# A nanobody against a bacterial DUF971 protein

The starting design is a nanobody that sits across several strands of its target, a bacterial DUF971 domain-containing protein, or possibly one domain of it.

Target sequence: MPIPALIIPLMEEKALRLLWDDDQISTYPFPYLRGWCPCAGCQGHSGDRQFIKVENPQLATIKPVGNYALNLGWHDGHDTGIYTFEFLRTLSEEVAAFNAAAAER

Starting nanobody: QVQLVQSGGGLVQAGGSLRLSCAASVRISSLVAAGWYRQAPGKQRELVADIYRNGKTYYADSGKGRFTISRDNAKNTVYLQMNRLKPEDTAVYYCHARKSRYSLDTAWGQGTQVTVSS

The predicted pose of the binder on its target:
């Protein structure tokens, strides 16, 4: 399982960039990361993923969780999401569709 | 605190070249990322190029193939070589740096004007 070699917050672009140890690069817009927050409060009681639109989310903190995840905290005070590297890799594969839909700027 | 001092820039004719320099107050090899943004009048600041601690680079589409980012650890300096300049490259260029893997703090240089005349 690839892990992030570098974690690059792009605060001006409002995106998070990961450089993986397998040389892949993933860039995640903040609305995308915040919308797919995996915490129980955002996803409820179902195993199905739910996207939650949050207006203009801003990243406030990044914290490691063991050797397998990141905790992302947001300026609205939401900080309960634990994004496993496996989940971030999955999100990376799906981000092109999100970016295409958001291309209306 | 990381302090960044820029030099280079100025007025150049279209098709010309410039090299921007950004000297850091800490060892440049210890920075997680360093690079340049630019801001043209009436536009938002946009990323131009980054160089990362592992040596990998990123280029925005606007300068890809024309711009080259590099670093010189002995001089503690990051460079942006800009070739085949176009009038639309006219902007204030800001270098930036990040020191820590998990910190969101960004250091910014003072800015340098690049003006490309047709």
């Amino acid at each position: 399982m690839p892990i992030p070699a570098l974690i690059i917050p792009l605060m001006e672009e409002k995106a998070l960039r990961l450089l993986w140890d397998d040389d892949q690069i993933s860039t995640y817009p903040f609305p995308y990361l915040r919308g797919w927050c995996p915490c129980a409060g955002c996803q409820g009681h179902s195993g199905d993923r739910q996207f939650i639109k949050v207006e203009n989310p801003q990243l406030a903190t990044i914290k490691p969780v063991g050797n397998y995840a990141l905790n992302l905290g947001w300026h609205d005070g939401h900080d309960t999401g634990i994004y496993t590297f496996e989940f971030l890799r999955t999100l990376s594969e799906e981000v092109a569709a999100f970016n295409a839909a958001a291309a209306e700027r | 605190q990381v302090q960044l001092v820029q030099s280079g820039g100025g007025l150049v004719q279209a098709g010309g070249s410039l090299r921007l320099s950004c000297a850091a107050s800490v060892r440049i090899s210890s920075l997680v990322a360093a690079g340049w943004y630019r801001q043209a009048p009436g536009k938002q600041r946009e990323l131009v190029a980054d160089i990362y601690r592992n040596g990998k680079t990123y280029y925005a589409d606007s300068g890809k193939g024309r711009f080259t980012i590099s670093r010189d650890n002995a001089k503690n300096t990051v460079y942006l070589q800009m070739n085949r300049l176009k009038p639309e490259d006219t902007a204030v260029y800001y270098c930036h740096a990040r020191k820590s893997r998990y910190s969101l703090d960004t250091a910014w240089g003072q800015g340098t004007q690049v003006t490309v005349s047709s």

Numbering runs sequentially along each chain, with no antibody scheme. The binder's CDR2 loop covers target Leu6, Ile8, Arg17 and Leu19 and reaches Asp23. Its CDR3 follows the target strand from Ala5 to Pro9, resting Tyr102 and Leu104 on a largely hydrophobic patch around target Ile62. Binder Ala33 in CDR1 touches target Ile8, while framework residues Tyr37, Leu47 and Trp108 meet the target loop carrying Glu12 and Glu13.

Every structure here is computed, and every outcome is inferred from those structures, not measured. Each round edits the running best, initially the starting design, and is compared with it.

## CDR2 and CDR3 along the target's strands

Q: In round 1, what does Lys56Arg in CDR2 do?

A: The edit is predicted to leave stability about the same. Binder Lys56 packs on target Asp23 and forms a salt bridge with it. Arginine instead hydrogen bonds to that residue's backbone and lies against target Leu19 and Ile25. The trade appears even, and the starting design remains the running best.

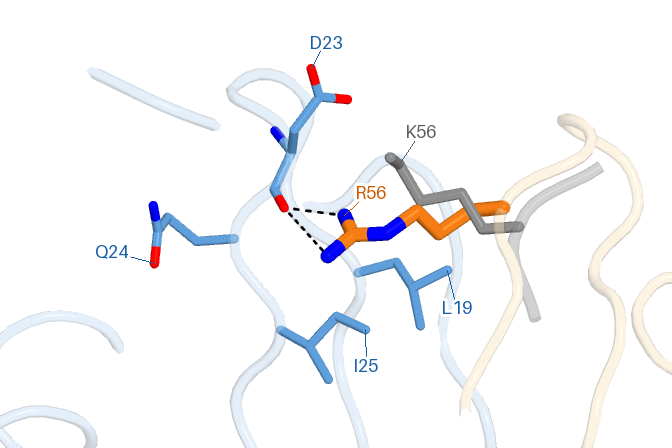
Lys56Arg beside target Leu19, Asp23 and Ile25, with the old side chain gray, the new one orange and target residues blue. The close-ups each come from a single predicted structure, whose polar contacts are dashed; some don't hold up in repeat predictions, and the text doesn't count them.

Q: Round 2 makes Arg101Gln in CDR3. How does it fare?

A: It is predicted to stabilize the complex. Arginine hydrogen bonds to the backbone of target Pro4 and Ala5, whereas glutamine bonds to the backbone of Ile7, and both pack on Ile7. A shorter, neutral side chain may fit this strand more comfortably.

Elsewhere, binder Lys56 shifts its packing from target Asp23 to Ile25, binder Tyr52 leaves target Leu6, and binder Leu47 loses its backbone hydrogen bond to target Glu13. Gln101 is carried forward in the new running best.

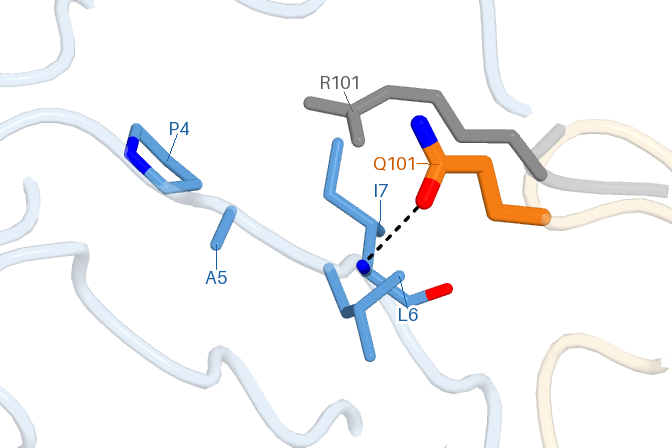
Arg101Gln beside target Pro4, Ala5, Leu6 and Ile7.

## Contacts across the binder's loops

Q: What follows in round 3 from Val32Ala in CDR1, with Lys56Arg and Tyr58Asp in CDR2?

A: Together they are predicted to destabilize the complex. Binder Val32 packs on target Ile8, but alanine hardly reaches it, and neighbouring Ala33 loses its hold there too. Binder Arg56 forms a salt bridge with target Asp23, and Asp58 replaces tyrosine's packing on target Arg17 with another. The new charge pairs may not repay the lost packing, though no single edit can be blamed. The running best stands.

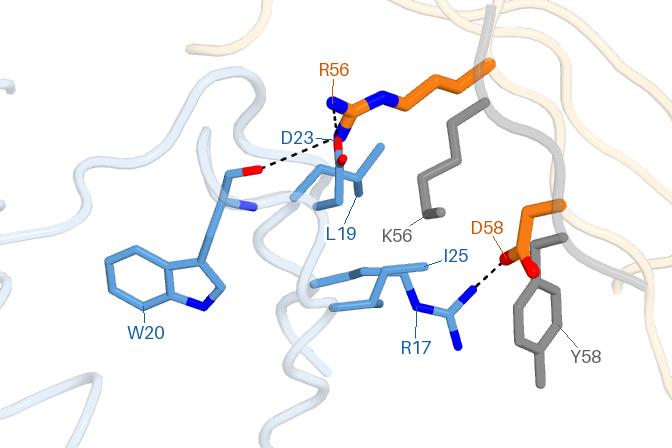
Lys56Arg and Tyr58Asp near target Arg17, Leu19, Asp23 and Ile25.

Q: Round 4 combines Asp50Ser in CDR2 with Arg98Leu and Tyr102Asn in CDR3. What is the result?

A: The combination is predicted to destabilize the complex severely, and is dropped. In the running best, binder Asp50 only grazes target Leu10, Arg98 packs on target Pro9 and bonds to its backbone, and Tyr102 covers target Ile7, Ile62 and Pro64. Small, polar asparagine seems a poor match for that patch, but the variant has no reliable placement from which to read new contacts.

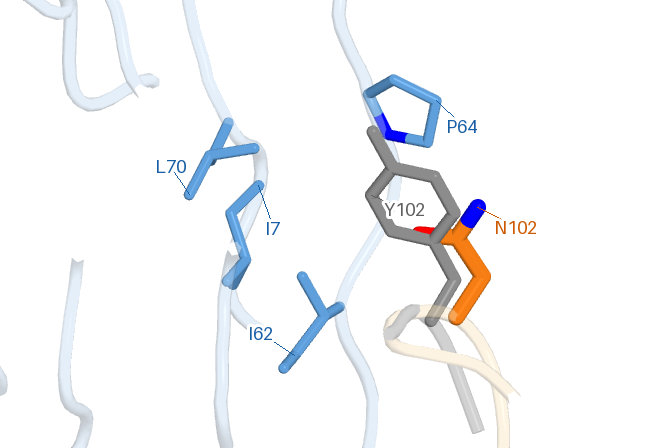
Tyr102Asn, laid onto the earlier design's pose, near target Ile7, Ile62 and Pro64.

Q: What comes of Ile28Val in CDR1 in round 5?

A: Predicted stability is essentially unchanged. Neither side chain keeps steady contact with the target, so removing one carbon probably matters little. The running best retains Ile28.

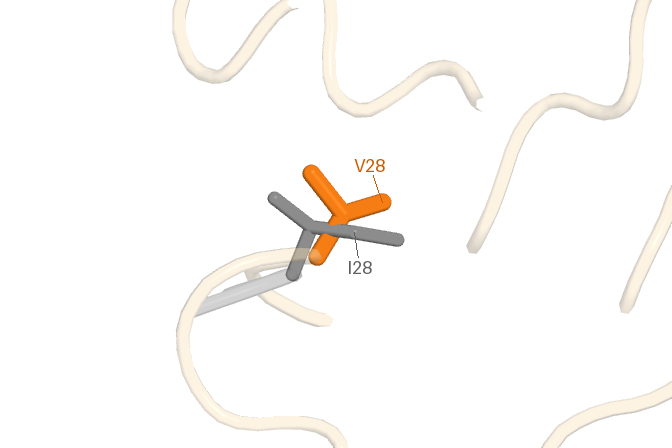
Ile28Val, with no target residue close enough to draw.

Q: Round 6 tries Arg53Trp in CDR2. How does the complex respond?

A: Tryptophan is predicted to destabilize it. Both side chains pack on target Leu6, but the surroundings change. Binder Asn54 leaves target Leu6, Ala33 leaves target Ile8, and Arg98 loses its bond to the target's Pro9 backbone. New contacts from binder Val32 to target Leu6, and from the framework to target Glu12 and Glu13, apparently do not compensate. The bulky ring may push the binder into a poorer fit, and the edit is not kept.

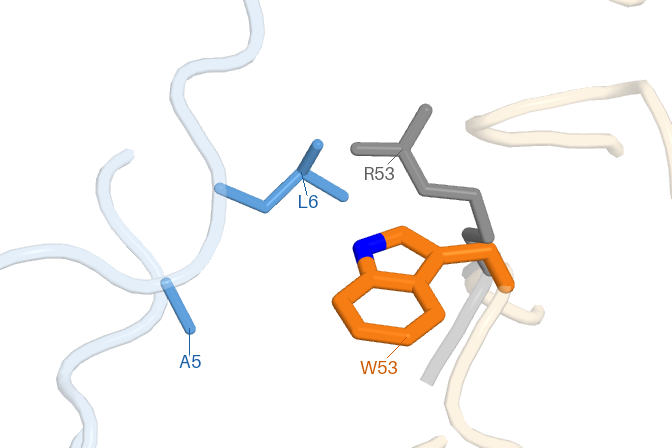
Arg53Trp beside target Ala5 and Leu6.

Q: In round 7, what is the effect of Arg53Tyr in CDR2, with Tyr102Glu and Leu104Ile in CDR3?

A: Strong destabilization is predicted, so the running best holds. Beforehand, binder Arg53 rests on target Leu6, Tyr102 covers the Ile62 patch, and Leu104 nestles among target Pro9, Met11, Leu59, Ala60 and Ile62. The variant cannot be placed with confidence. Glutamate would bring charge to a hydrophobic surface and isoleucine branches closer to the backbone than leucine, but their effects cannot be separated from that of Tyr53.

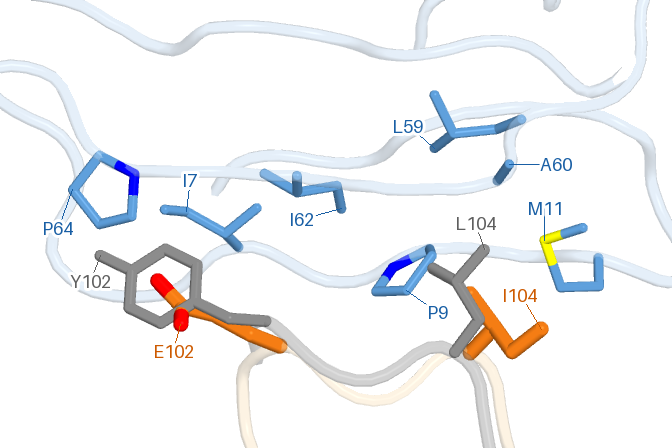
Leu104Ile and Tyr102Glu near target Ile7, Pro9, Met11, Ile62 and Pro64.

## CDR2 and the surface around target Arg17

Q: Round 8 makes Asp50Ile at the start of CDR2. What happens?

A: This edit is predicted to destabilize the complex greatly, and is discarded. Like aspartate, isoleucine only brushes target Leu10. Binder Tyr52 regains target Leu6, while Arg98 loses its bond to the target's Pro9 backbone. These small changes do not explain so large an effect. Aspartate might support the binder's own structure or complement nearby target Arg17, but neither role is established.

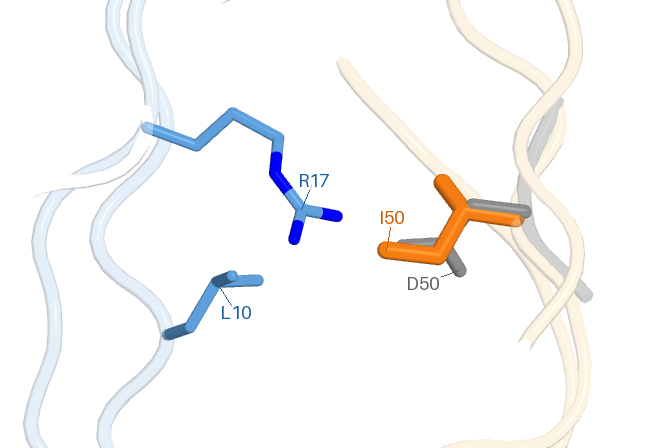
Asp50Ile near target Leu10 and Arg17.

Q: How does Tyr58Lys in CDR2 fare in round 9?

A: It is predicted to destabilize the complex, and tyrosine stays. Lysine still packs on target Arg17 and also reaches Ile25, but it puts a positive charge beside another. An aromatic ring can lie against arginine without that repulsion. Since negatively charged Asp58 also belongs to a poorer design in round 3, the ring itself may be what counts.

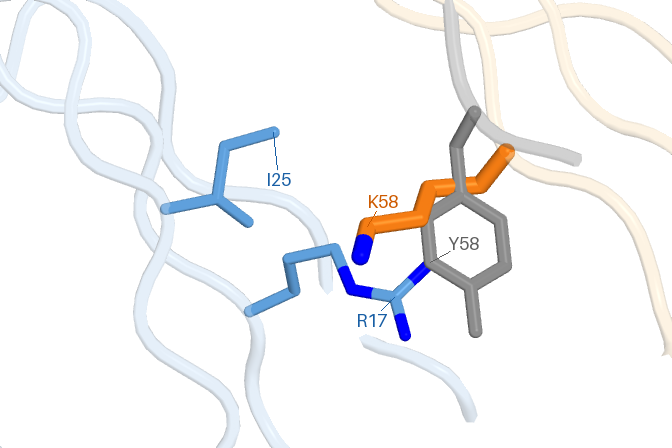
Tyr58Lys beside target Arg17 and Ile25.

Q: Round 10 brings Arg53Ile, Asn54Asp and Lys56Arg together in CDR2. What do they do?

A: As a set, they are predicted to stabilize the complex. Binder positions 53 and 54 still pack on target Leu6, where isoleucine offers a compact hydrophobic partner. Binder Arg56 keeps lysine's contact with target Leu19, gives up Ile25 and hydrogen bonds to the backbone of Trp20. Binder Tyr52 also returns to target Leu6, and Tyr58 gains a hydrogen bond to target Arg17.

The whole loop seems better seated, but no edit earns the credit alone, and Lys56Arg by itself makes little predicted difference in round 1. All three enter the new running best.

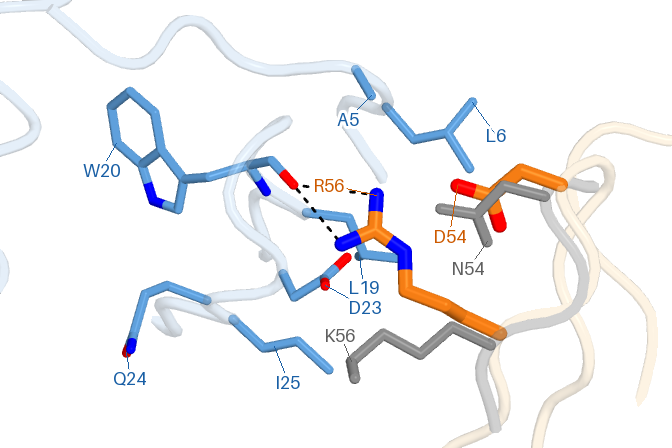
Lys56Arg and Asn54Asp near target Leu6, Leu19, Trp20 and Ile25.

## CDR3 and the neighbouring loops

Q: What results in round 11 from Ala33Met in CDR1, Arg56Phe in CDR2 and Tyr102Ala in CDR3?

A: A large loss of stability is predicted, and none is kept. With no dependable pose, only the old contacts offer clues. Methionine may crowd target Ile8 where binder Ala33 fits, phenylalanine's side chain cannot make arginine's bond to the target's Trp20 backbone, and alanine offers the Ile62 patch far less surface than tyrosine.

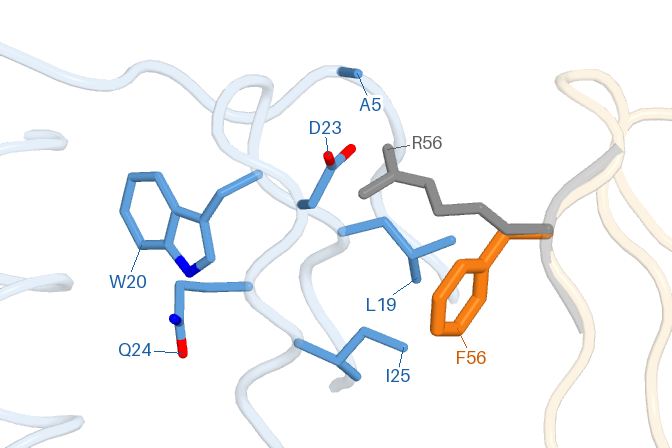
Arg56Phe, laid onto the earlier design's pose, near target Leu19, Trp20 and Asp23.

Q: Round 12 joins Asp50Ile and Tyr58Leu in CDR2 to Leu104Asn in CDR3. What is the outcome?

A: These edits are predicted to destabilize the complex sharply, leaving the running best in place. The variant's position is too uncertain to show contacts. Leucine cannot reproduce binder Tyr58's hydrogen bond to target Arg17, and asparagine would put a polar group among target Pro9, Met11 and Leu59. Still, Asp50Ile alone gives a large predicted loss in round 8, so the other edits' share is unknown.

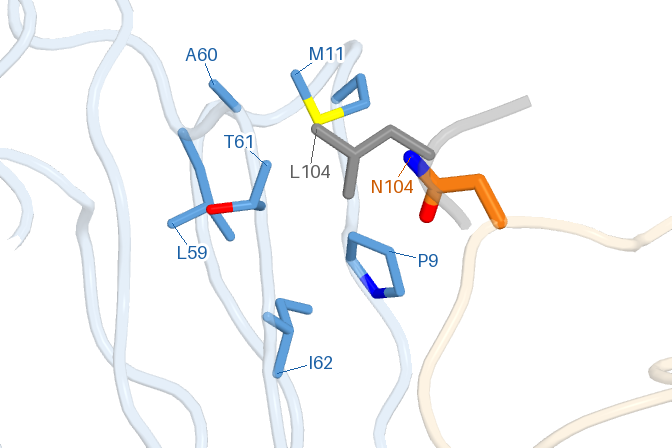
Leu104Asn near target Pro9, Met11, Leu59, Ala60 and Ile62.

Q: In round 13, what does Arg98Leu in CDR3 do?

A: It is predicted neither to stabilize nor to destabilize the complex appreciably. Leucine keeps the packing on target Pro9 but gives up the bond to its backbone. At target Glu13, binder Leu47 gains packing and a backbone hydrogen bond while Tyr37 loses its bond, and binder Gln101 stops packing on target Ile7. Arginine's hydrogen bond therefore looks dispensable, although the running best keeps Arg98.

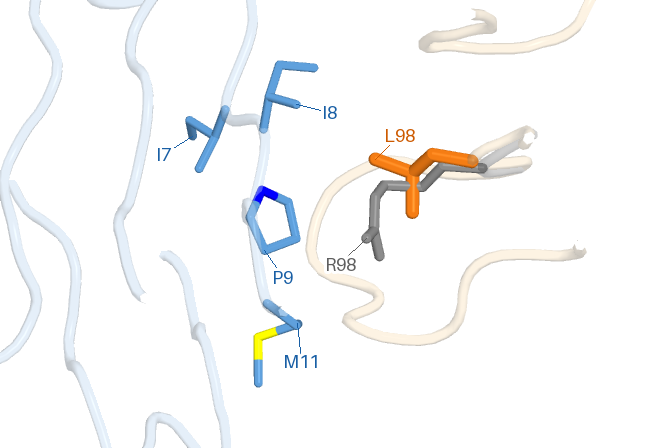
Arg98Leu beside target Ile8, Pro9 and Met11.

Q: Round 14 tries Arg56Phe and Tyr58Glu in CDR2, with Gln101Met in CDR3. How do they fare?

A: Together they are predicted to destabilize the complex heavily, and are set aside. The original binder residues hydrogen bond to the target's Trp20 backbone, Arg17 and Ile7 backbone, respectively. Phenylalanine and methionine lack comparable side-chain donors, and glutamate removes the ring lying on Arg17. Those losses may add up, but no trustworthy pose emerges to confirm it.

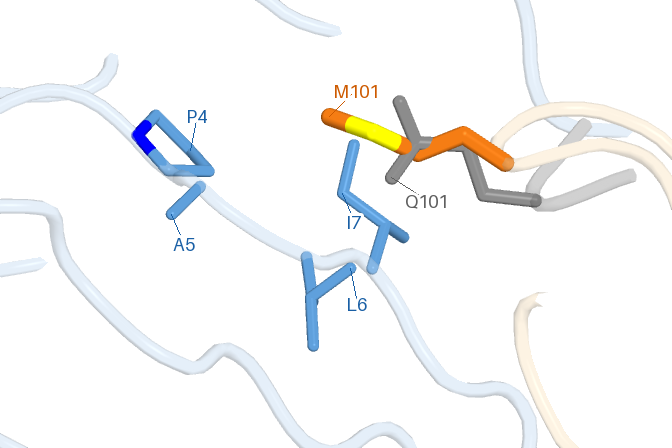
Gln101Met beside target Ala5, Leu6 and Ile7.

Q: What follows in round 15 from Asp54Asn and Tyr58Arg in CDR2, with Tyr102Phe in CDR3?

A: The prediction is again a strongly destabilized complex, so the running best is unchanged. Binder Asn54 still touches target Leu6, and Phe102 preserves tyrosine's contacts. Binder Arg58, however, packs on target Ile25 and brings its positive charge close to Arg17, where tyrosine offers packing and a hydrogen bond. Binder Arg56 also moves its bond from the target's Trp20 backbone to that of Asp23. Repulsion is a plausible cause, echoing Tyr58Lys, though it is not isolated here.

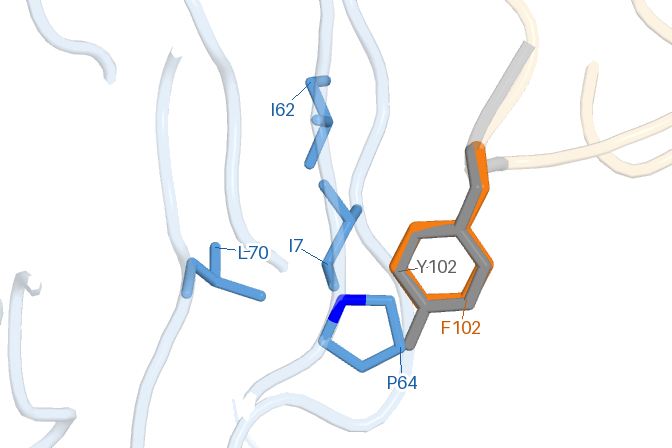
Tyr102Phe beside target Ile7, Ile62 and Pro64.

Q: Round 16 applies Ile28Val in CDR1 to the current running best. What happens?

A: Predicted stability hardly moves. As in round 5, neither residue has a lasting target contact, and Ile28 stays.

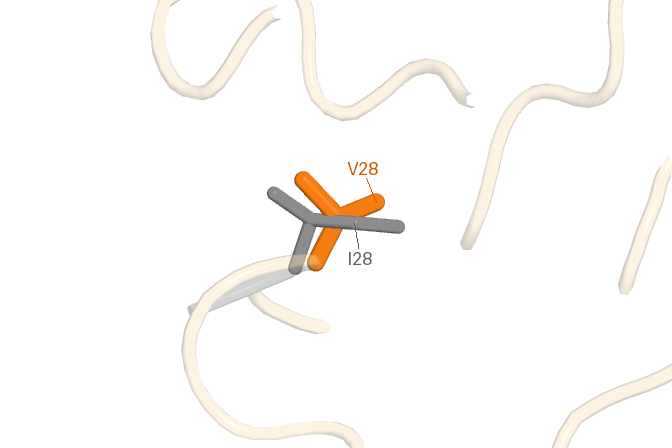
Ile28Val, with no target residue within drawing distance.

Q: What is the effect of Tyr102Ala in CDR3 in round 17?

A: Alanine is predicted to destabilize the complex, and is not adopted. It still touches target Ile7 and Ile62 and gains a backbone-to-backbone hydrogen bond with Ile7, but no longer reaches Pro64. Binder Gln101 also loses its packing on target Ile7, and Leu104 loses target Ile62. The ring apparently both covers the patch and helps seat its neighbours. The loss is smaller than in round 11, suggesting that the other edits contribute there.

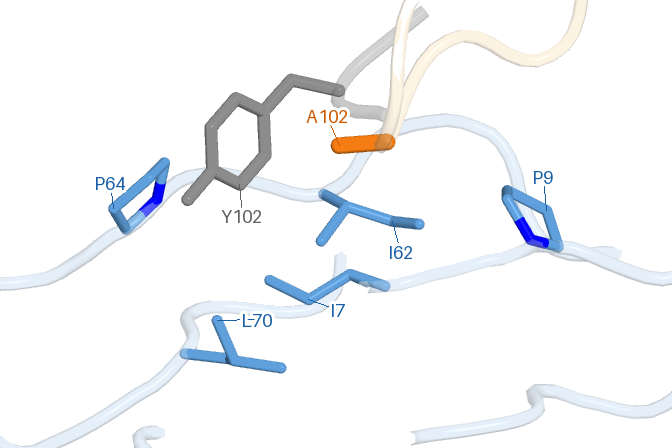
Tyr102Ala near target Ile7, Ile62 and Pro64.

## The whole interface

The overall best is the round 10 design, carrying Arg53Ile, Asn54Asp, Lys56Arg and Arg101Gln. It is predicted to form a far more stable complex than the starting design, with moderate confidence in the modelled interface.

Final nanobody: QVQLVQSGGGLVQAGGSLRLSCAASVRISSLVAAGWYRQAPGKQRELVADIYIDGRTYYADSGKGRFTISRDNAKNTVYLQMNRLKPEDTAVYYCHARKSQYSLDTAWGQGTQVTVSS

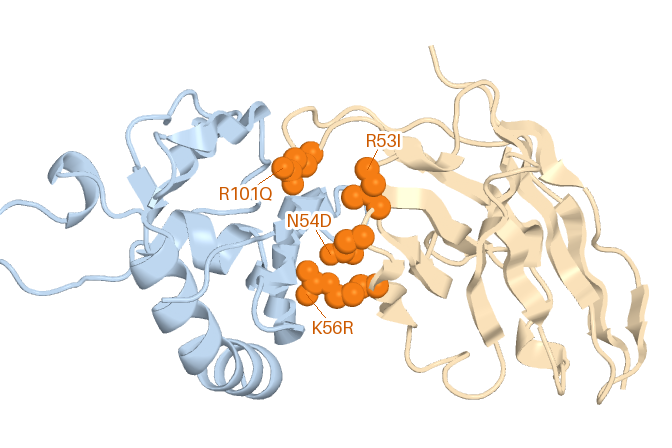
The whole final complex, with the target pale blue, the binder pale orange and side chains that differ from the start as orange spheres.

## What this target wants from a binder

In CDR3, the predictions favor an aromatic ring at binder position 102 over target Ile7, Ile62 and Pro64, and glutamine over arginine at 101, bonding to the target's Ile7 backbone. Leu104 fills the adjoining hydrophobic site, though it is never edited alone. At position 98, either arginine or leucine can cover target Pro9.

In CDR2, they favor keeping Asp50, despite its scant contact, and Tyr58 against target Arg17. Ile53, Asp54 and Arg56 are favored as a group, covering target Leu6 and Leu19 and bonding to the Trp20 backbone. Binder Tyr52, Tyr37 and Trp108 also support the modelled interface, but are never varied.

The predictions argue against positive charge at binder position 58, tryptophan at 53, isoleucine at 50 and shrinking the ring at 102 to alanine. Overall, they favor well-covered hydrophobic surfaces with hydrogen bonds along the target's strands, and added salt bridges alone are no assurance of a better design.